# Tuning a helical minibinder against an AbrB/MazE/SpoVT family protein

The target is an AbrB/MazE/SpoVT family DNA-binding domain-containing protein from an Anaerolineae bacterium.

Target sequence: MPQIFKDGEYVYGWSKVGEGGRIAIPREAMDEYGLKERDKVIVMSGSRRSGGFAVTTPSHLRDTPLAAVLRRFPRLRTYQMPEARVVRVEGRAFCWAAIGEGNYLTLPGMTLREYGIMPGDRLLTVRASRLALGFALRGPIVDEAATQPDLEVFE

Starting binder: MFRRRLREIFEEFEQELNDYLARAARALRFLRENAGGGADSEEAIDRFSRRAFRDFLDFQDELEEKFDKEYRRFRRRRFFFFRRRR

Modelled complex:
């Protein structure tokens, strides 16, 4: 059954926020973004309209406007801050996290709240850009995905 | 046909975002390559980056508002197809 944007590779499925703040990263998204277990990623707020977060790496951010955050917070860039400790720049939350065994991000409840996420929420995993994998709470793509009963849910 | 049209709307959104990021990347690379690498150069890069970050946030908001309007208009015109989904 084709999914929204499946042939276009825009939507990977839903990632349900599980116990302890576990959030699965779909295997297809891991492969497309070159992410592996034990990799460390930058976790950054989604837009005001979409909420949630996006994940990427410092190398992908280097030539983007987001490099300003990493220049201001070099301990975030080098993963030397406490994991999941949030800093805010211009109203956006930034932290880092390691991808755990089984391709999971684990974000504490306090950290999830910084991204507007509640326990039990479903996040839509999307190709937000070439540089970042998105986990969206709201927006037109989320609304459309919600009308697709066959879209895979990763737990 | 309906799914193809919807795909085109989302593809345009992604393309515009990627185009913006590519332009910003080129500007930052140009500044870095021509700044010489000293302390004054790092400050200039930092100032430019902070401005670019604020500008990106504005761009993102505007792009998403445009996309949201396009999606809502598209969905209203295709109400008939919505009722035929299983």
């Amino acid at each position: 059954m084709p999914q929204i944007f499946k042939d276009g590779e825009y939507v990977y499925g839903w990632s349900k926020v599980g116990e302890g703040g576990r959030i699965a990263i779909p295997r297809e998204a891991m492969d497309e973004y070159g992410l592996k277990e034990r990799d460390k990623v930058i976790v950054m707020s989604g837009s005001r309209r979409s909420g949630g977060f996006a994940v990427t790496t410092p190398s992908h951010l280097r030539d983007t406007p987001l490099a300003a955050v990493l220049r201001r917070f070099p301990r975030l860039r080098t993963y030397q801050m406490p994991e999941a400790r949030v800093v805010r720049v211009e109203g956006r939350a930034f932290c880092w996290a390691a991808i755990g065994e089984g391709n999971y991000l684990t974000l504490p409840g306090m950290t999830l709240r910084e991204y507007g996420i509640m326990p039990g929420d479903r996040l839509l995993t999307v190709r937000a850009s070439r540089l970042a994998l998105g986990f969206a709470l709201r927006g037109p793509i989320v609304d459309e995905a919600a009308t697709q009963p066959d879209l895979e849910v990763f737990e | 046909m309906f799914r193809r049209r919807l795909r085109e709307i989302f593809e345009e959104f992604e393309q515009e975002l990627n185009d913006y990021l590519a332009r910003a990347a080129r500007a930052l690379r140009f500044l870095r390559e021509n700044a010489g690498g000293g302390a004054d150069s790092e400050e200039a890069i930092d100032r430019f980056s902070r401005r670019a970050f604020r500008d990106f946030l504005d761009f993102q908001d505007e792009l998403e508002e445009k996309f949201d309007k396009e999606y809502r208009r598209f969905r209203r015109r295709r109400f008939f197809f919505f009722r035929r989904r299983r």

The 86-residue binder lays two helices across the target. The site includes a largely nonpolar patch around P65, L66 and V69, another around F5, P140 and I141, and polar stretches carrying R49, R92, R127 and R130. All structures and binding effects described here are computed, not measured.

Each mutant is built from and compared with the parent sequence, meaning the best design so far. From here on, residues belong to the binder unless assigned to the target.

## The face of helix 2

For the L28Y/Q60E/Y71F mutant, binding to the target probably stays about the same. On helix 1, Y28 gives up leucine's contact with target T64. On helix 2, E60 turns a hydrogen bond with target R92 into a salt bridge. F71, lacking a hydroxyl, loses the hydrogen bond to target E144 but reaches target I141. These gains and losses may cancel, and the parent sequence stays.

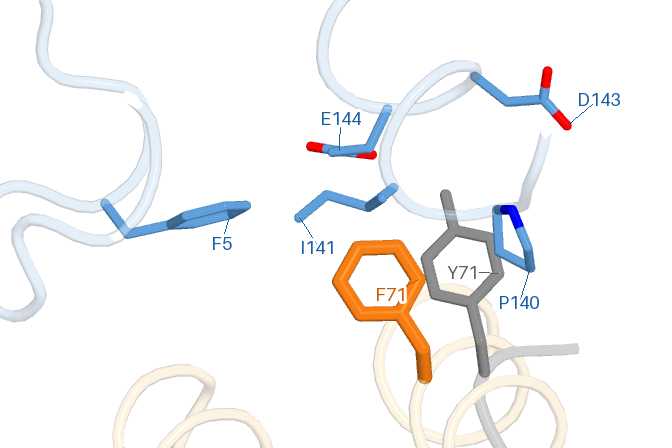
Y71F near target P140, I141 and E144, with the old side chain in gray, the new one in orange and target residues in blue. In every panel, a dashed line is a polar contact in that particular model; the text follows the consensus of the predictions, so the two can differ.

The F53G/L57F/R86E mutant is predicted to be a far weaker binder than the parent sequence. F53 lies against target P65, L66, V69, V89, E90 and F94, and glycine leaves that patch largely bare. F57 picks up target L66 and F94, apparently without compensating. Position 86, in the tail, has no lasting contact either way. Glycine also destabilizes helices, which may add to the cost.

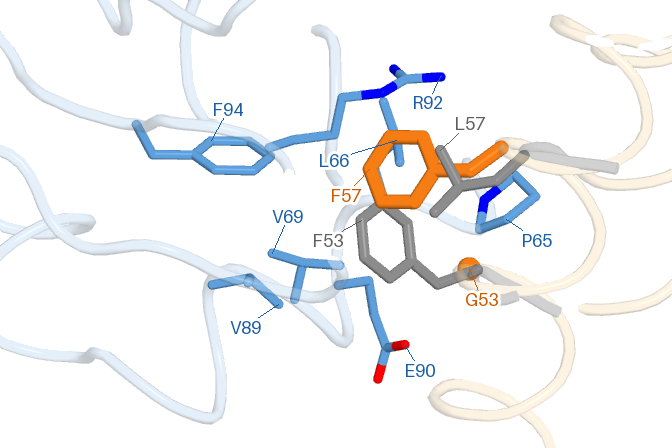
F53G and L57F beside target P65, L66, V69, E90 and F94.

F53L/D61E comes out as a worse binder in the prediction. L53 keeps target P65, L66 and E90 and adds A68, but no longer reaches target V69, V89 or F94. Where D61 only grazed the target, the longer E61 hydrogen-bonds to the backbone of target R48 and pairs with target R92. The result does not separate the two mutations.

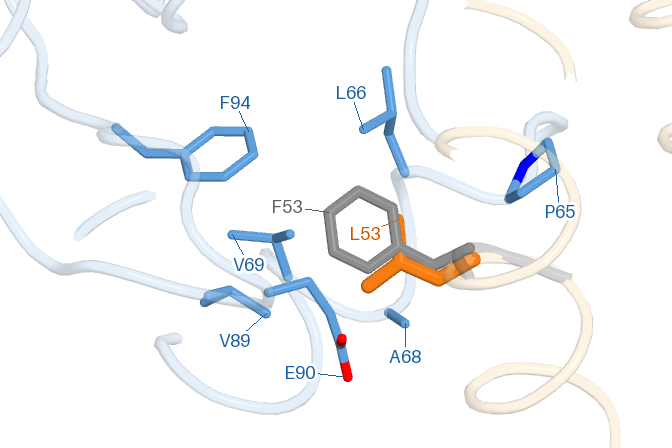
F53L among target P65, L66, A68, V69 and F94.

## Contacts along both helices

Adding E14I and R54N should make binding much weaker. On helix 1, E14 forms a hydrogen bond to target Y10 and a salt bridge with target R127. Isoleucine can make neither and merely rests against the tyrosine. N54 still touches target E90, as arginine did, so the lost polar network is the more visible explanation.

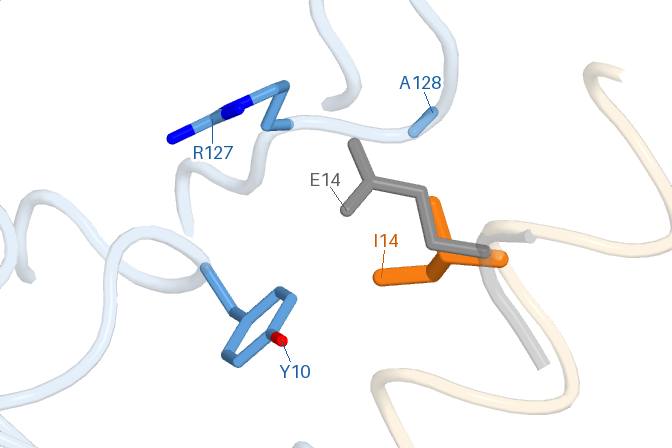
E14I next to target Y10, R127 and A128.

Against the target, L28M/R54F/D68S is expected to perform far worse than the parent sequence. In the parent, L28 touches target T64, R54 touches target E90, and D68 forms a salt bridge with target R49. The mutant cannot be placed reliably on the target, so its contacts offer no explanation. Serine does remove the charge that complemented target R49, a possible contributor.

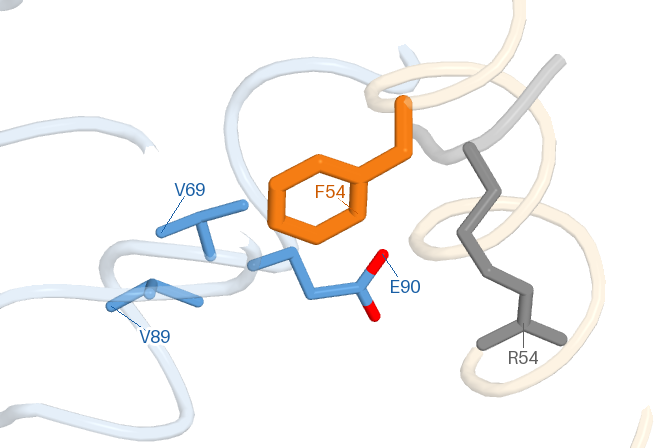
R54F with target V69, V89 and E90.

With R7S and F10D, binding probably deteriorates sharply. S7 trades arginine's contact with target F5 for a hydrogen bond to the backbone of target D7. F10 sits among target F5, P140 and I141, whereas aspartate only brushes the isoleucine, and E14 loses hold of target Y10. A small charged group is likely a poor substitute for a ring in such greasy surroundings.

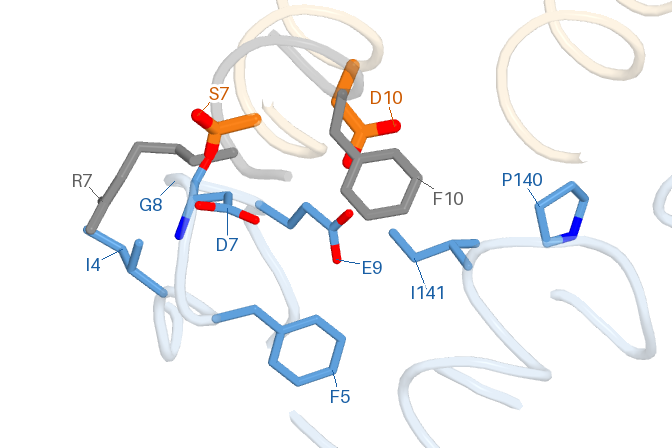
R7S and F10D near target F5, D7, P140 and I141.

The N18D/D61E mutant is a much weaker predicted binder than the parent sequence. On helix 1, D18 replaces a hydrogen bond to the backbone of target R130 with a salt bridge to its side chain. E61 bonds to the backbone of target R48, this time without pairing with target R92. Elsewhere, F10, L28 and Q60 each lose a contact, but the local changes do not explain so large a drop.

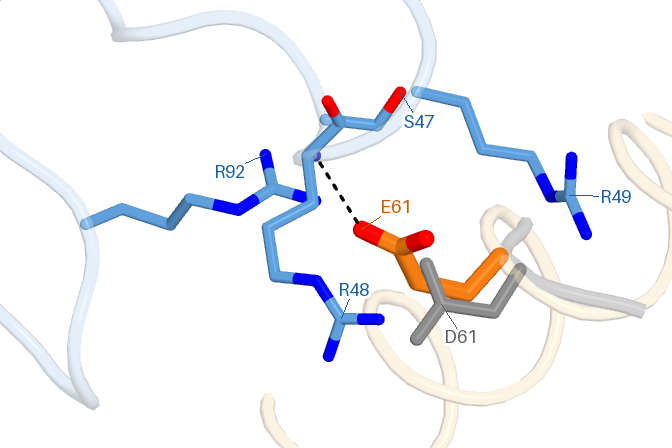
D61E beside target S47, R48, R49 and R92.

## Around binder positions 53 and 10

R3A/F53L is modelled as a better binder than the parent sequence. A3, at the start of helix 1, gives up a hydrogen bond to the backbone of target Q3, and F10 shifts from target F5 to I4. L53 touches target L66, A68 and E90, a smaller footprint than phenylalanine's. These contacts do not explain the gain. Since F53L also appeared in a weaker mutant, its accompanying mutation seems to matter. This mutant becomes the parent sequence.

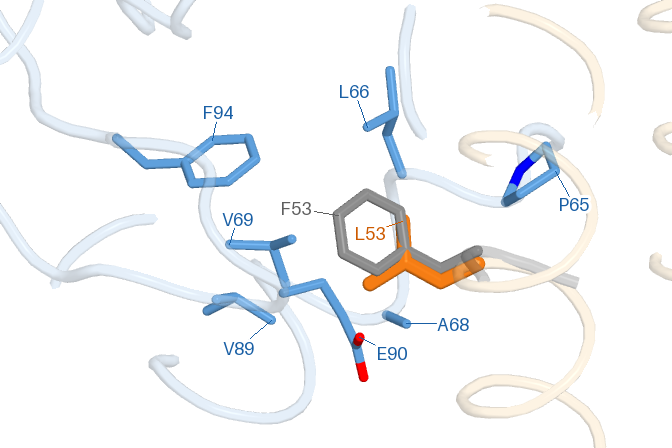
F53L with target L66, A68, V69 and E90.

Adding F10L and A24R to this new parent should weaken binding. L10 keeps target I141 and meets target Y10, but loses target I4 and P140. R24 touches target P65 just as alanine did, with no new charge partner. Leucine may be too small to replace the ring, although the arginine could share the blame.

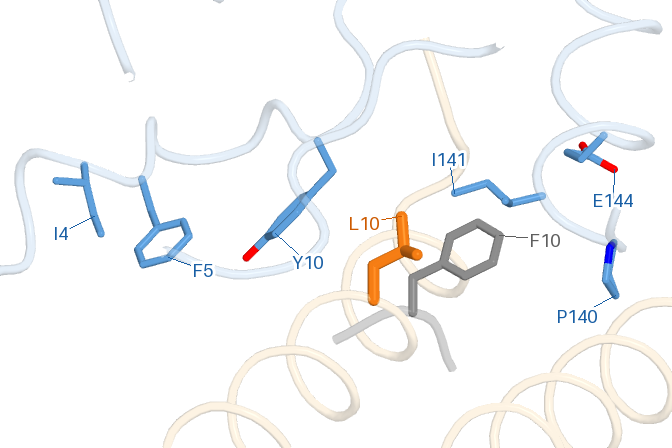
F10L near target I4, Y10, P140 and I141.

N18D/Q60E/E64Q is predicted to perform worse than the parent sequence. D18 and E60 form salt bridges with target R130 and R92, respectively. However, E60 leaves target S47, Q64 loses glutamate's hydrogen bond to that serine, and F10 slips off target I4 and P140. New salt bridges need not help, perhaps because charged groups must shed water to form them.

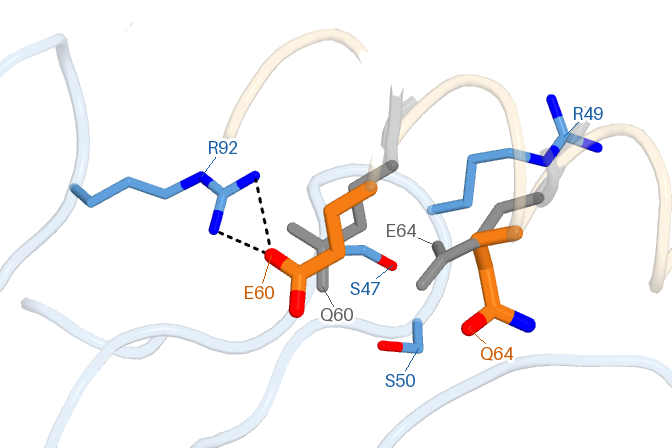
Q60E and E64Q beside target S47, R49, S50 and R92.

For the R50D/L53Y mutant, binding probably deteriorates. Position 50 only skims target A68 with either charge. Y53 recovers the broad footprint of the original phenylalanine and adds a hydrogen bond to the backbone of target V89. The richer contacts leave the decline unexplained; partly burying a hydroxyl or reversing the charge at 50 might be responsible.

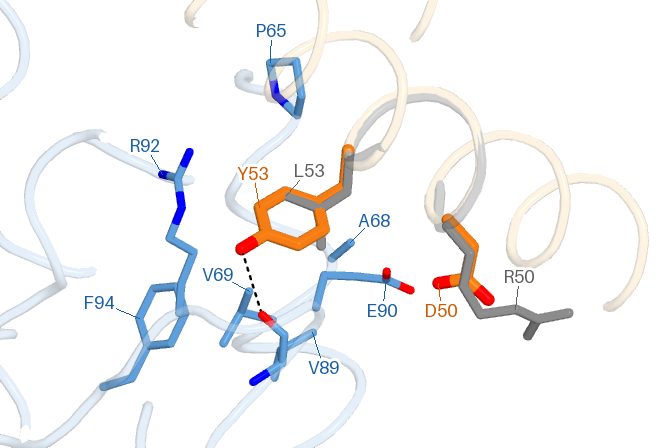
R50D and L53Y with target A68, V69, V89 and F94.

## Helix 2 from F56 to Y71, and its helix 1 neighbors

The F56V/D68P mutant is expected to bind far more weakly than the parent sequence. F56 covers target P65 and L66, while D68 pairs with target R49, and the mutant has no trustworthy bound arrangement. Valine is much shorter than phenylalanine. Proline removes the charge and cannot donate a backbone hydrogen bond, so it may disrupt helix 2 itself.

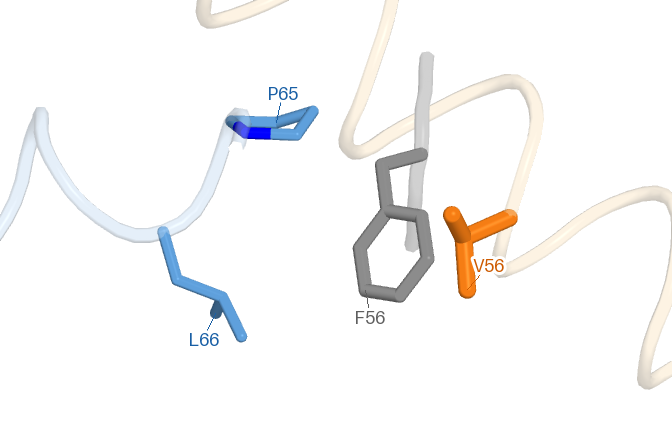
F56V laid onto the parent's pose, beside target P65 and L66.

R7W/D68Y/Y71R is also a far worse binder in the model. Position 7 makes only glancing contact before and after. Y68 lies against target R49 and P140 but cannot keep the salt bridge, while R71 converts tyrosine's hydrogen bond with target E144 into one. The binder shifts on the target, and F10 and L28 lose contacts, suggesting that local additions come at the expense of overall fit.

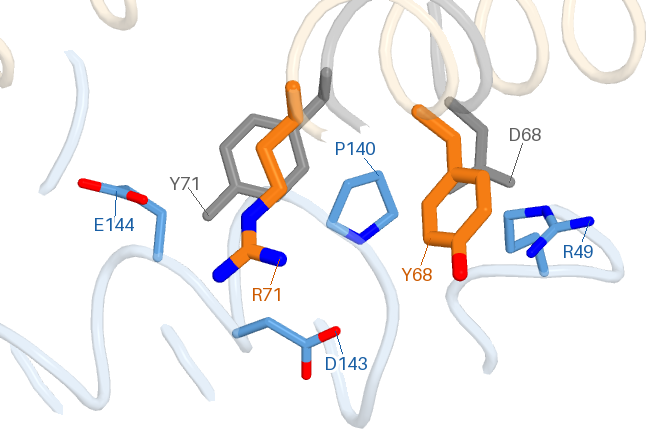
D68Y and Y71R near target R49, P140, D143 and E144.

Adding L6Q, L57K and D68E should make binding far weaker. In the parent, L6 touches target I4 and E144, L57 touches target E90 and R92, and D68 pairs with target R49. No dependable pose emerges for the mutant. Both leucines become polar, and lysine could repel target R92. Glutamate preserves the charge at 68, so charge there is not enough to rescue this combination.

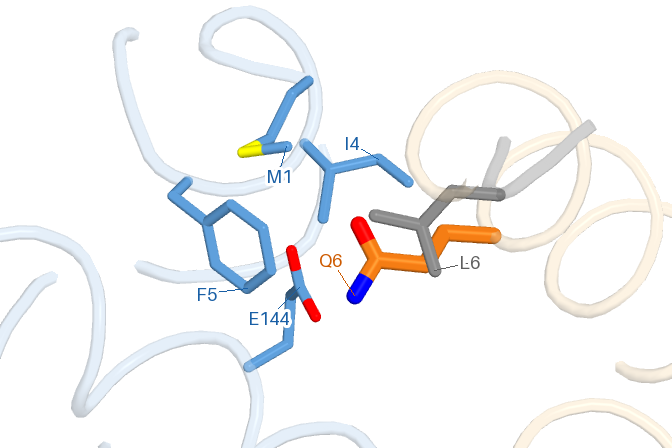
L6Q laid onto the parent's pose, near target I4, F5 and E144.

Against the target, D46A/D61N is predicted to perform far worse. D46 only grazes target R71, and alanine makes no lasting contact. In this parent, D61 forms a salt bridge with target R92, which neutral asparagine loses. Both mutations remove negative charge near target arginines, a plausible reason for the drop.

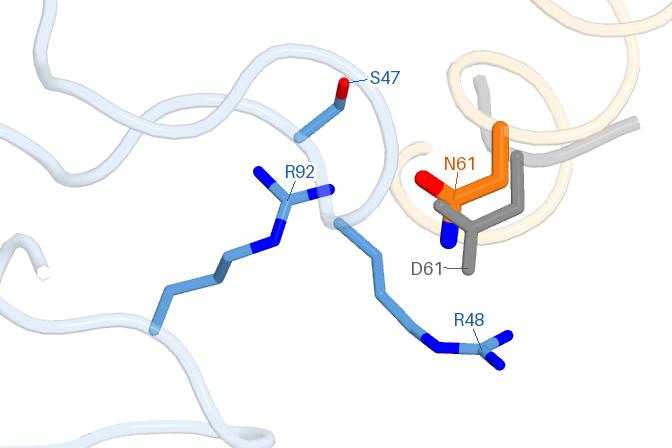
D61N beside target S47, R48 and R92.

For the N18D/D61E/Y71I mutant, binding probably improves. D18 turns a faint contact into a salt bridge with target R130. E61 keeps the pairing with target R92 while reaching target S47 and the backbone of target R48. I71 gives up target D143 and E144 and settles against target P140 and I141, a good chemical match for a nonpolar side chain.

N18D/D61E fared much worse in the starting design, so its effect apparently depends on Y71I, the inherited R3A/F53L, or both. All three mutations join the parent sequence.

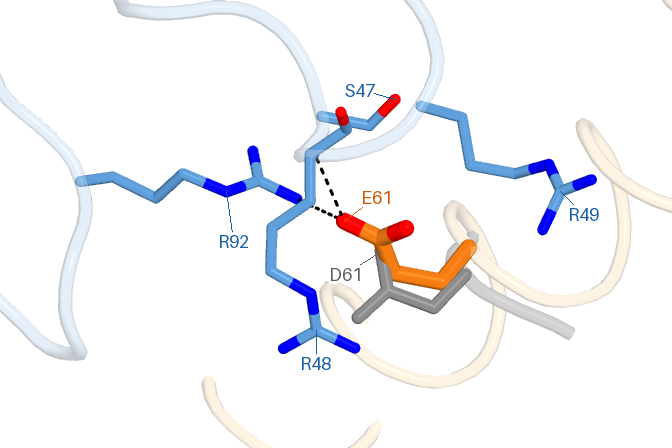
D61E with target S47, R48, R49 and R92.

## Beside target S129 and S47

The L17H/E70G mutant is predicted to bind about as well as the parent sequence. On helix 1, H17 touches target S129 as leucine did, and a serine neighbor can plausibly accommodate either. Position 70 has no lasting target contact before or after. Neither mutation is kept.

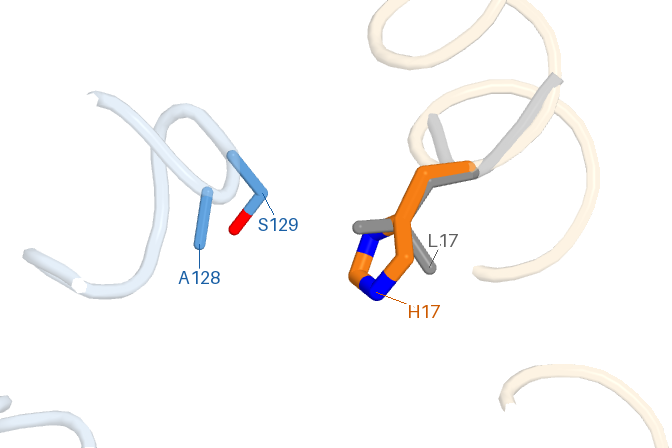
L17H next to target A128 and S129.

L17H/E64Q is likewise about as good a predicted binder as the parent sequence. H17 again meets target S129. Q64 replaces hydrogen bonds to target S47 and S50 with simple contact against target S47 and R49. That arginine switches its salt bridge from D68 to E65, which may cushion the change. The parent sequence stays.

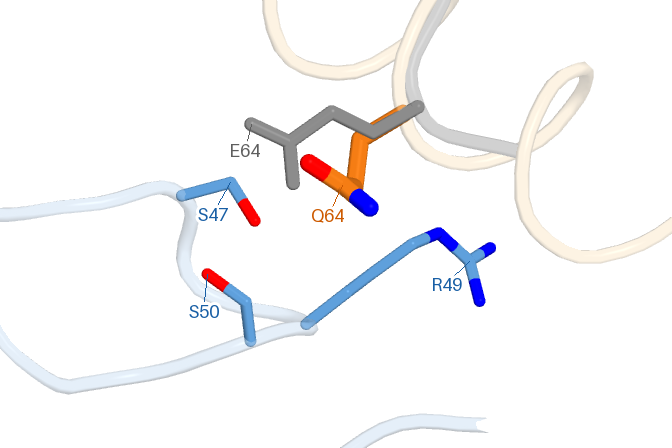
E64Q beside target S47, R49 and S50.

## What the target wants from a binder

The best design carries R3A, N18D, F53L, D61E and Y71I. It is predicted to bind far better than the starting design, with a confidently modelled interface.

Final binder: MFARRLREIFEEFEQELDDYLARAARALRFLRENAGGGADSEEAIDRFSRRALRDFLDFQEELEEKFDKEIRRFRRRRFFFFRRRR

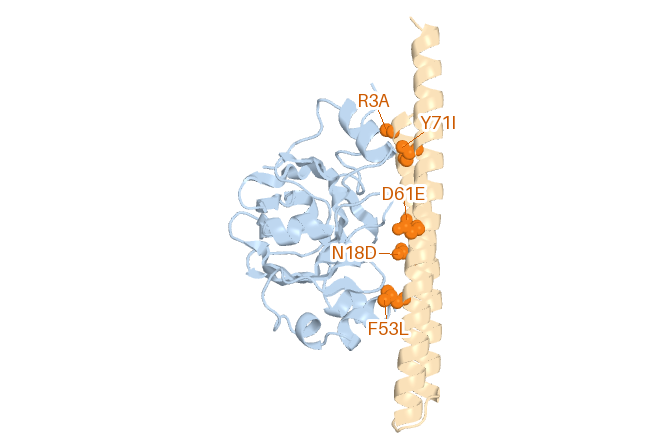
The final complex, with the target in pale blue, the binder in pale orange and side chains that differ from the start as orange spheres.

The predictions favor nonpolar side chains over the target's two greasy patches. F10 and I71 meet target I141, with F10 also against target F5 and Y10. L53 and F56 cover target L66 and its neighbors, with L57 alongside. At 53, leucine does well in the right company, and a larger footprint is no guarantee of improvement.

They also favor acids facing the target's arginines: E14 at R127, D18 at R130, E61 at R92 and D68 at R49. D18 and E61 appear only conditionally helpful, succeeding together with A3, L53 and I71. Every mutant that replaces D68 fares far worse, although each carries other mutations and the salt bridge itself can pass to E65. Positions 17 and 70 appear tolerant, as does 64 in the final background.

The predictions argue against shrinking or charging F10, stripping the side chain from 53, removing the acid at 14 or 61, and placing proline within helix 2. Because every mutant combines mutations, these are inferences about each position, and a promising change is best judged in the full sequence that will carry it.